# Minibinder design against a Desulfobaculum bizertense glycosyltransferase

Target sequence: MGTDACEILFFVKLPLAGKVKTRLARDLGAGRAAKLYEAFAEDQLATLTSTGIPVRVCCVPMGTLADYEMWLGNQYSFEWQLGFDLGARMLAAFDGAFRRGRKRVVLTGSDAPMMQRETVLEAFDALQHRDAVFSPSPDGGYSLAGYRASGLVRDVFLEMPWSTSGVFEETCRRLNEHDASYAVLQETPDVDTLQELGRLVQSAVFGNSPMTSRDNAPRSFSLLEHWGF

Starting binder: VRERERERARARGLGGLPVDPETLKKLKKEKKKVVDELKKDSAVDPSNMNPEQYELYEEALDLEELIMDMQDELARR

Predicted complex (target, then binder):
Amino acid sequence: MGTDACEILFFVKLPLAGKVKTRLARDLGAGRAAKLYEAFAEDQLATLTSTGIPVRVCCVPMGTLADYEMWLGNQYSFEWQLGFDLGARMLAAFDGAFRRGRKRVVLTGSDAPMMQRETVLEAFDALQHRDAVFSPSPDGGYSLAGYRASGLVRDVFLEMPWSTSGVFEETCRRLNEHDASYAVLQETPDVDTLQELGRLVQSAVFGNSPMTSRDNAPRSFSLLEHWGF
Amino acid sequence: VRERERERARARGLGGLPVDPETLKKLKKEKKKVVDELKKDSAVDPSNMNPEQYELYEEALDLEELIMDMQDELARR
Repeated sequence: MGTDACEILFFVKLPLAGKVKTRLARDLGAGRAAKLYEAFAEDQLATLTSTGIPVRVCCVPMGTLADYEMWLGNQYSFEWQLGFDLGARMLAAFDGAFRRGRKRVVLTGSDAPMMQRETVLEAFDALQHRDAVFSPSPDGGYSLAGYRASGLVRDVFLEMPWSTSGVFEETCRRLNEHDASYAVLQETPDVDTLQELGRLVQSAVFGNSPMTSRDNAPRSFSLLEHWGF
Repeated sequence: VRERERERARARGLGGLPVDPETLKKLKKEKKKVVDELKKDSAVDPSNMNPEQYELYEEALDLEELIMDMQDELARR
């Protein structure tokens, strides 16, 4: 099954001061927090786009869909996130992709500027043989979740304590209860706090990858360097 | 009072709210009120909302984010 049956769902907000990265805003100010989120989202979207797999931008209801298109470019499909909690919105996005005939679908947030192209490709490879796939985050959630059409387990989206360190563990427990198979990929950290931002900056100084952290997230690191981080 | 409190919460994030279980319950009750208002008209798709419904939807999502942030902060204590 080729990449025509694959889709990436990119969850994103408009980078408006006071509306994004509110914990970081306490340390950086609302303006800088918004600019940093904007850079994170742009870097992550570039990484997703580099896979060659179609990206659908799933927008928090803020402004208009035209505002998102003006920001991120007109090469993507844009849609609203539907639902009143994160689980409902993710479930609706997966349902939409499968109704459109997609077979393997990966969903990411926009808070993981160091997400690797290879991790995204590995997720789609895993979905050839597994019902689900995850890239966990160190905070106990995940930065990437994927499902194949025959493997969507609705129970992992309902009544989930999304703001807790137990989210990934509970997701796996429910998948096991449904006899659903899943793969676990390398961790991909979200950056929501000053401490996590510090670890991001430190990774760029001491990274040993074939591609430097700065090459993976150039907009983010350019901004941080300008601010003296 | 409630509208003013919501506006303060949106403008300041957690910084302007007490971090305790009572405040969390108030935020959850407020979110439920906003969501129930939207459900009266079956307004679940932003493409079909009038401006007032869209504003309520934005408010519901802002409240959800505050709730999630407060739950995370309380869990760390």

All structures and binding effects described here are computed predictions, not measurements.

## Helix 3 and the binder's loops

The first design makes Q71R in binder helix 3, where glutamine hydrogen-bonds to target S163. With Q71R, predicted binding stays about where it was. Arginine hydrogen-bonds to the backbone of target W162 and rests against T164, apparently an even trade. The starting binder remains the reference, the design that later mutations build on.

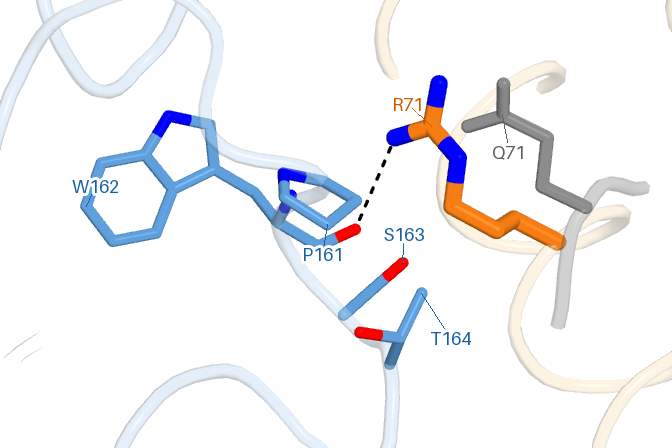
Q71R beside target P161, W162, S163 and T164, with the old side chain gray, the new one orange and target residues blue. These views use one predicted model apiece and draw its polar contacts as dashes; only those that persist from model to model count as bonds in the text.

P46I changes a binder loop proline that lies against target P61, W80 and L82. Predicted affinity after P46I stands far below that of the reference, and no reliable binding pose emerges. Isoleucine is also hydrophobic, so the proline ring probably matters for its shape or for how it restrains the loop.

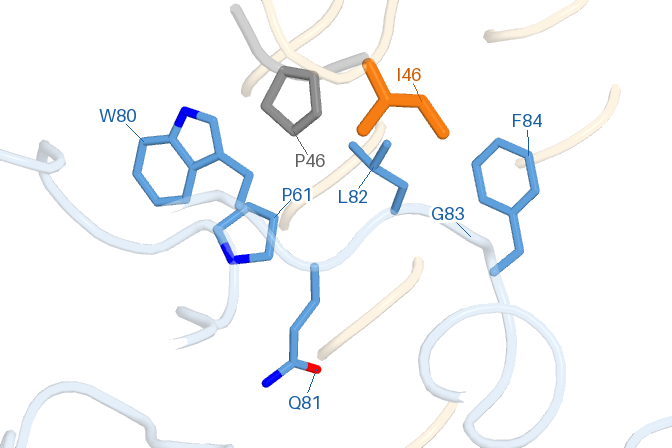
P46I laid onto the earlier design's pose, near target P61, W80, L82 and F84.

G13L replaces a binder loop glycine with no steady target contact. Introduced into this binder, G13L is a predicted improvement and becomes part of the reference. L13 hydrogen-bonds to target R26 through its backbone, and binder L14 now touches R26 too. Farther away, binder E58 meets target M62 and binder L61 meets target F84. Since the new bond uses the backbone, leucine may help by steadying a flexible loop.

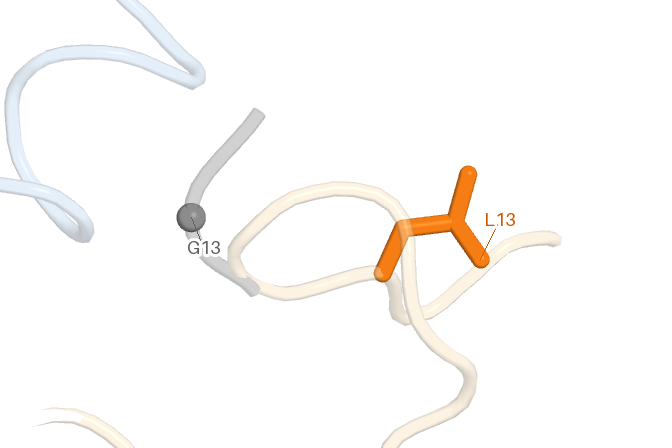
G13L, with the old binder laid onto the new pose.

## Around target R23, F84 and W162

D69E lengthens a helix 3 aspartate that forms a salt bridge with target R23 in the new reference. When it comes to D69E, predicted binding gets worse. Glutamate hydrogen-bonds to target T22 instead, and binder L14 and L61 lose their new contacts. The charge is unchanged, which suggests that the shorter side chain is better placed to meet R23.

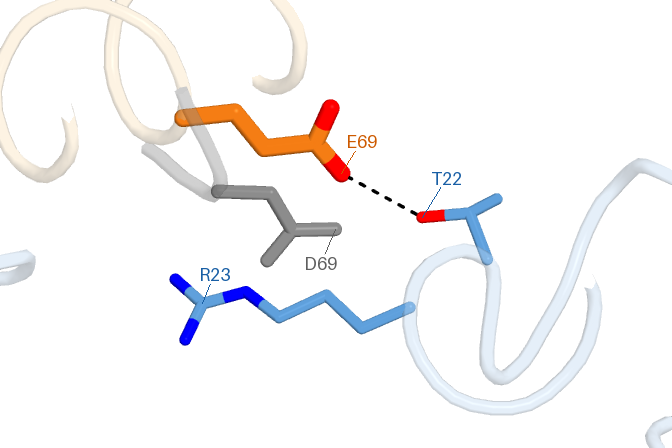
D69E beside target T22 and R23.

M68Q+D72N alters two helix 3 residues: the methionine lies against target W162 and S163, and the aspartate pairs with target R23. Predicted affinity falls far below that of the reference. Q68 hydrogen-bonds to the W162 backbone and N72 touches S163, while binder Y54 loses contact with target W80. Giving up both hydrophobic packing and a salt bridge is the likely cost, though their shares cannot be separated.

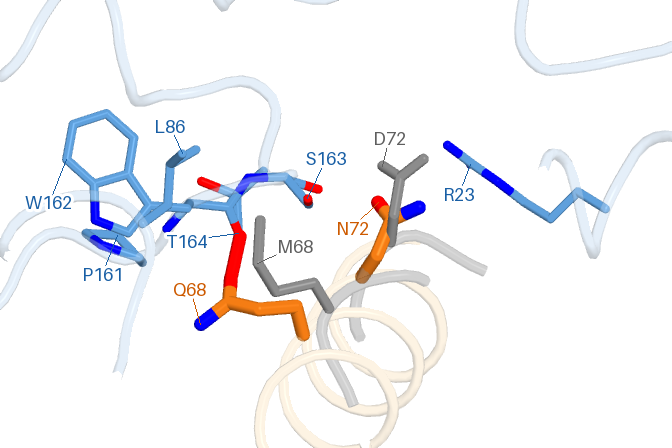
M68Q+D72N near target R23, W162, S163 and T164.

K31H replaces a helix 2 lysine that hydrogen-bonds to the backbone of target F84. The change is predicted to be neutral, and the reference keeps its lysine. Histidine only grazes F84, while binder R76 gains a salt bridge with target E196. The lysine's bond seems either minor or easily offset.

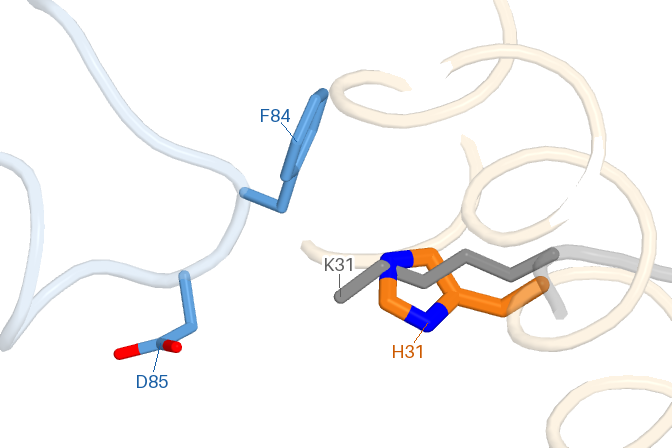
K31H beside target F84 and D85.

## The target's W80, R89 and S165 regions

Y54F+A75E changes two well-separated sites on helix 3. The tyrosine sits against target P61, M62 and W80 and hydrogen-bonds to the backbone of M62 and G63; the alanine has no steady contact. With this pair, predicted binding gets much better, and both mutations join the reference.

F54 keeps the ring contacts without the hydrogen bonds. E75 lies against target T164 and S165 and hydrogen-bonds to both the side chain and backbone of S165. Binder R12 also reaches target R26 and forms a salt bridge with D27, while binder Q71 loses its bond to S163. A new polar anchor at 75 and a purely hydrophobic ring at 54 could each help, but neither is tested alone.

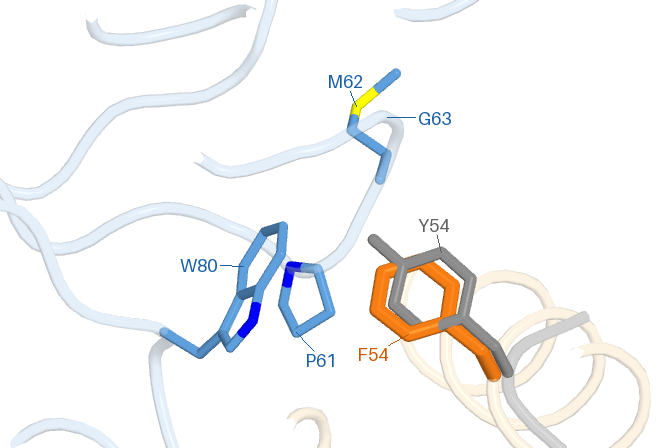
Y54F beside target P61, M62, G63 and W80.

F54W+E64Y changes that same ring along with a helix 3 glutamate, which touches target D85, hydrogen-bonds to the L86 backbone and pairs with R89. Predicted affinity stands far below that of the reference, and the model finds no dependable pose. Tryptophan may be too bulky, and tyrosine cannot supply the charge that suits R89. Either could be responsible.

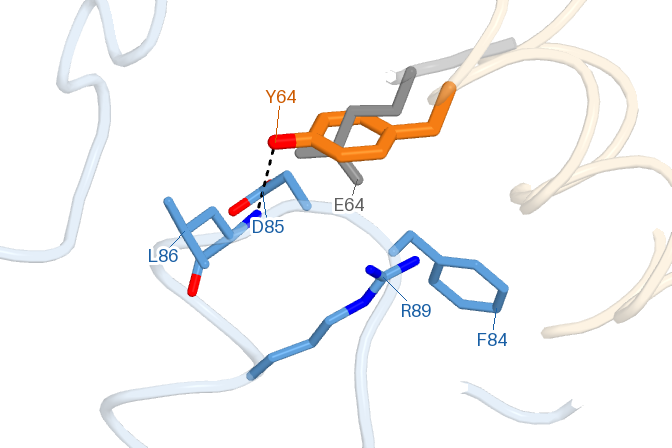
E64Y near target F84, D85, L86 and R89.

## Target R23 and the surrounding polar surface

D69M+Q71R replaces the binder aspartate paired with target R23 and a glutamine that now only brushes target S163 and T164. The pair is a predicted setback. M69 lies against target T22, R71 reaches target P161, T164 and the W162 backbone, and binder R12 loses its contacts with R26 and D27. Binder E73 picks up a salt bridge to R23, apparently without making up the loss. Since Q71R was neutral earlier, D69M is the likelier cause.

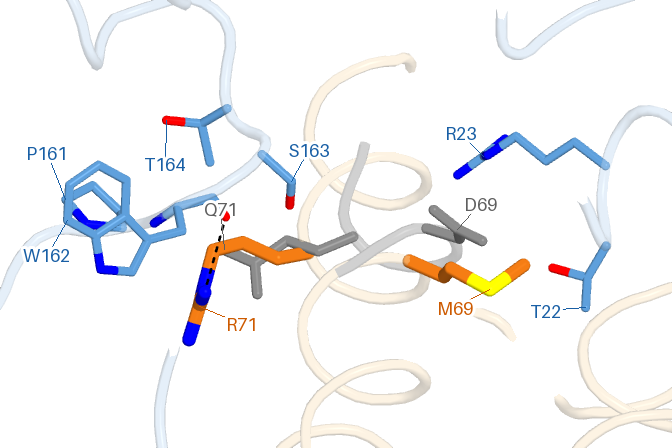
D69M+Q71R near target T22, R23, W162 and T164.

E58Q+D69M removes two charges from helix 3: E58 pairs with target K19 and touches M62, while D69 pairs with target R23. Predicted binding gets worse. Both new side chains merely skim the target, and the binder's R12 contacts disappear again. Two neutral residues are probably a poor match for this positively charged surface.

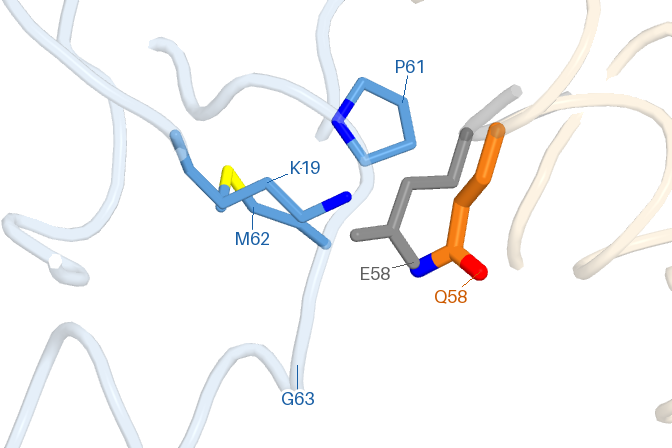
E58Q near target K19, P61, M62 and G63.

D41Q+D69M combines the same change opposite target R23 with one at a helix 2 aspartate that has no steady contact. Predicted affinity stands below that of the reference. Q41 also stays clear of the target, M69 makes only faint contact, and binder R12 again lets go. This points to the lost salt bridge at 69, although an indirect effect of D41Q remains possible.

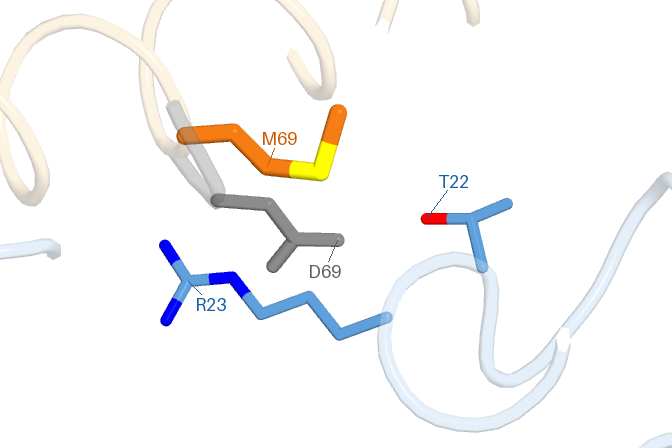
D69M beside target T22 and R23.

D69M+D72G removes both binder aspartates that pair with target R23. This is a setback for predicted binding. Neither replacement makes more than a glancing contact, and the R12 contacts are lost. Glycine can also loosen a helix, yet the decline is in the same range as for the other D69M designs, so the separate value of D72 is unclear.

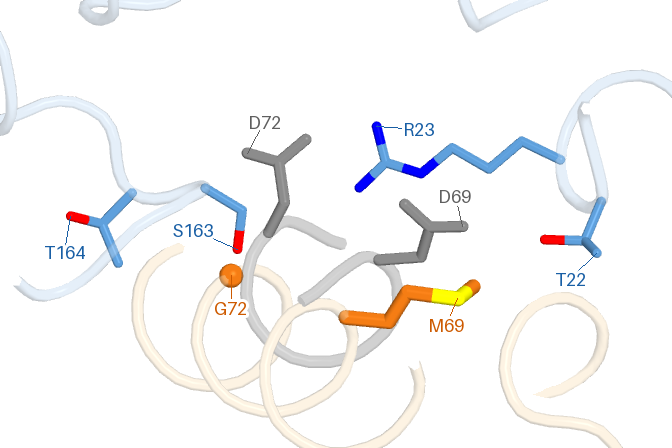
D69M+D72G near target T22, R23, S163 and T164.

## The target's P61 and F84 loops

E64D+Q71R shortens the binder glutamate that meets target D85, L86 and R89, and again replaces the glutamine near target S163 and T164. Predicted binding stays about the same, and neither mutation is kept. D64 preserves all the glutamate's contacts, suggesting that charge matters more than length here. R71 again reaches P161, W162 and T164. Binder R12 loses its salt bridge to D27 in this design too, so that loss alone probably does not explain the earlier setbacks.

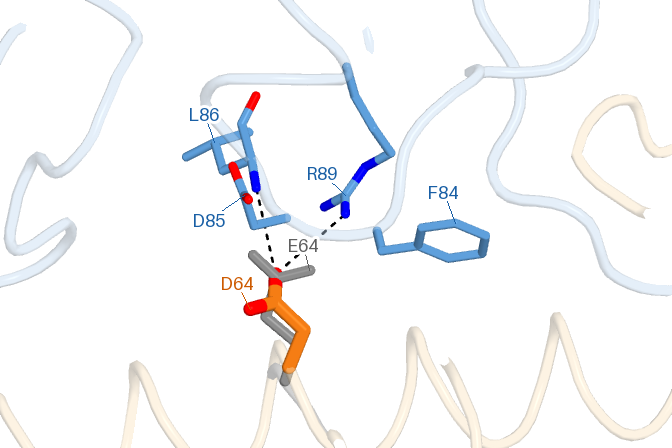
E64D near target F84, D85, L86 and R89.

F54I+D62E replaces the binder ring resting on target P61, M62 and W80, and an aspartate paired with target K13 and K19. Predicted affinity drops far below that of the reference. I54 makes no steady contact, E62 only brushes K19, and the R12 contacts vanish. Isoleucine probably cannot cover the surface a flat ring does, and glutamate may fit the two lysines poorly; the design does not separate these effects.

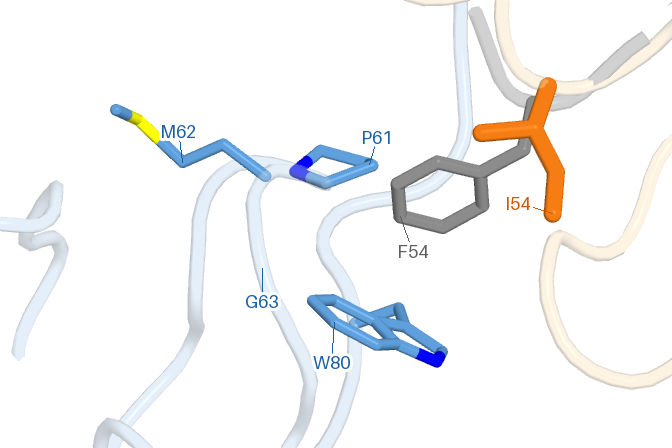
F54I near target P61, M62, G63 and W80.

V44Y enlarges a binder loop valine that touches target F84. V44Y is a neutral change for predicted binding and is not kept. Tyrosine contacts the same residue and no other, so the site seems to tolerate the extra bulk without gaining from it.

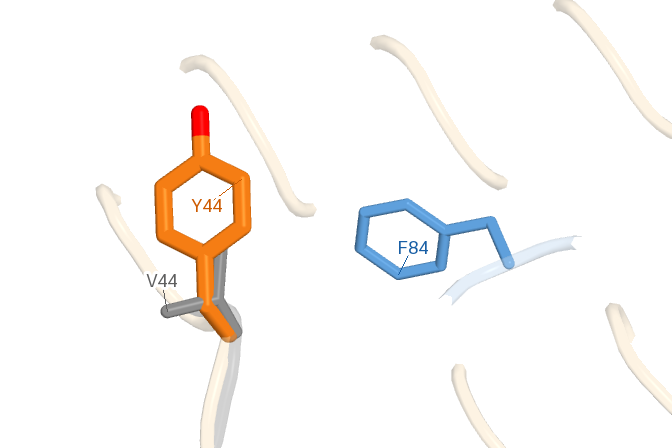
V44Y beside target F84.

## The interface as a whole

The best design carries G13L+Y54F+A75E and is predicted to bind far better than the starting binder, with a confidently modelled interface.

Final binder: VRERERERARARLLGGLPVDPETLKKLKKEKKKVVDELKKDSAVDPSNMNPEQFELYEEALDLEELIMDMQDELERR

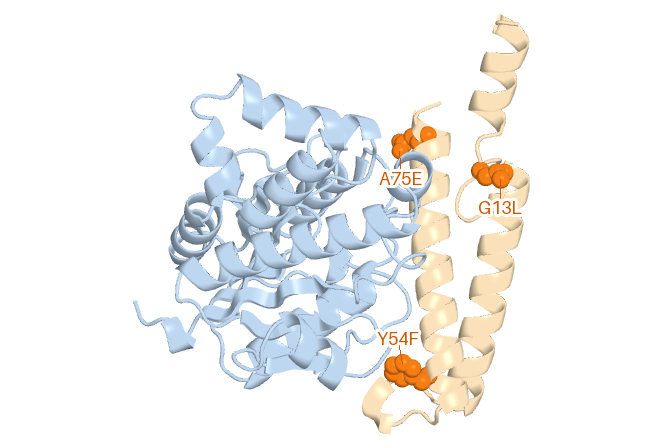
The final complex, with the target pale blue, the binder pale orange and side chains that differ from the start as orange spheres.

The predictions favor a hydrophobic center covering the target's P61, W80 and F84. Binder P46 and F54 lie against P61 and W80, while V35, L38, V44, Y57 and L61 gather around F84. Proline at 46 and a phenyl-sized ring at 54 look worth keeping, as does M68 against target W162.

Around this center, the predictions favor acidic binder residues facing the target's positive charges: E58, D62 and E65 toward K13 and K19, glutamate or aspartate at 64 toward R89, and D69 and D72 toward R23. At the edges, leucine at 13 helps the binder loop meet target R26, and glutamate at 75 offers hydrogen bonds to target S165.

Binder positions 31, 44 and 71 tolerate the alternatives tried. The changes to avoid, on these predictions, are isoleucine at 46, glutamate or methionine at 69, and the pairs M68Q+D72N, F54W+E64Y and F54I+D62E, each of which alters a hydrophobic contact and a salt bridge at once.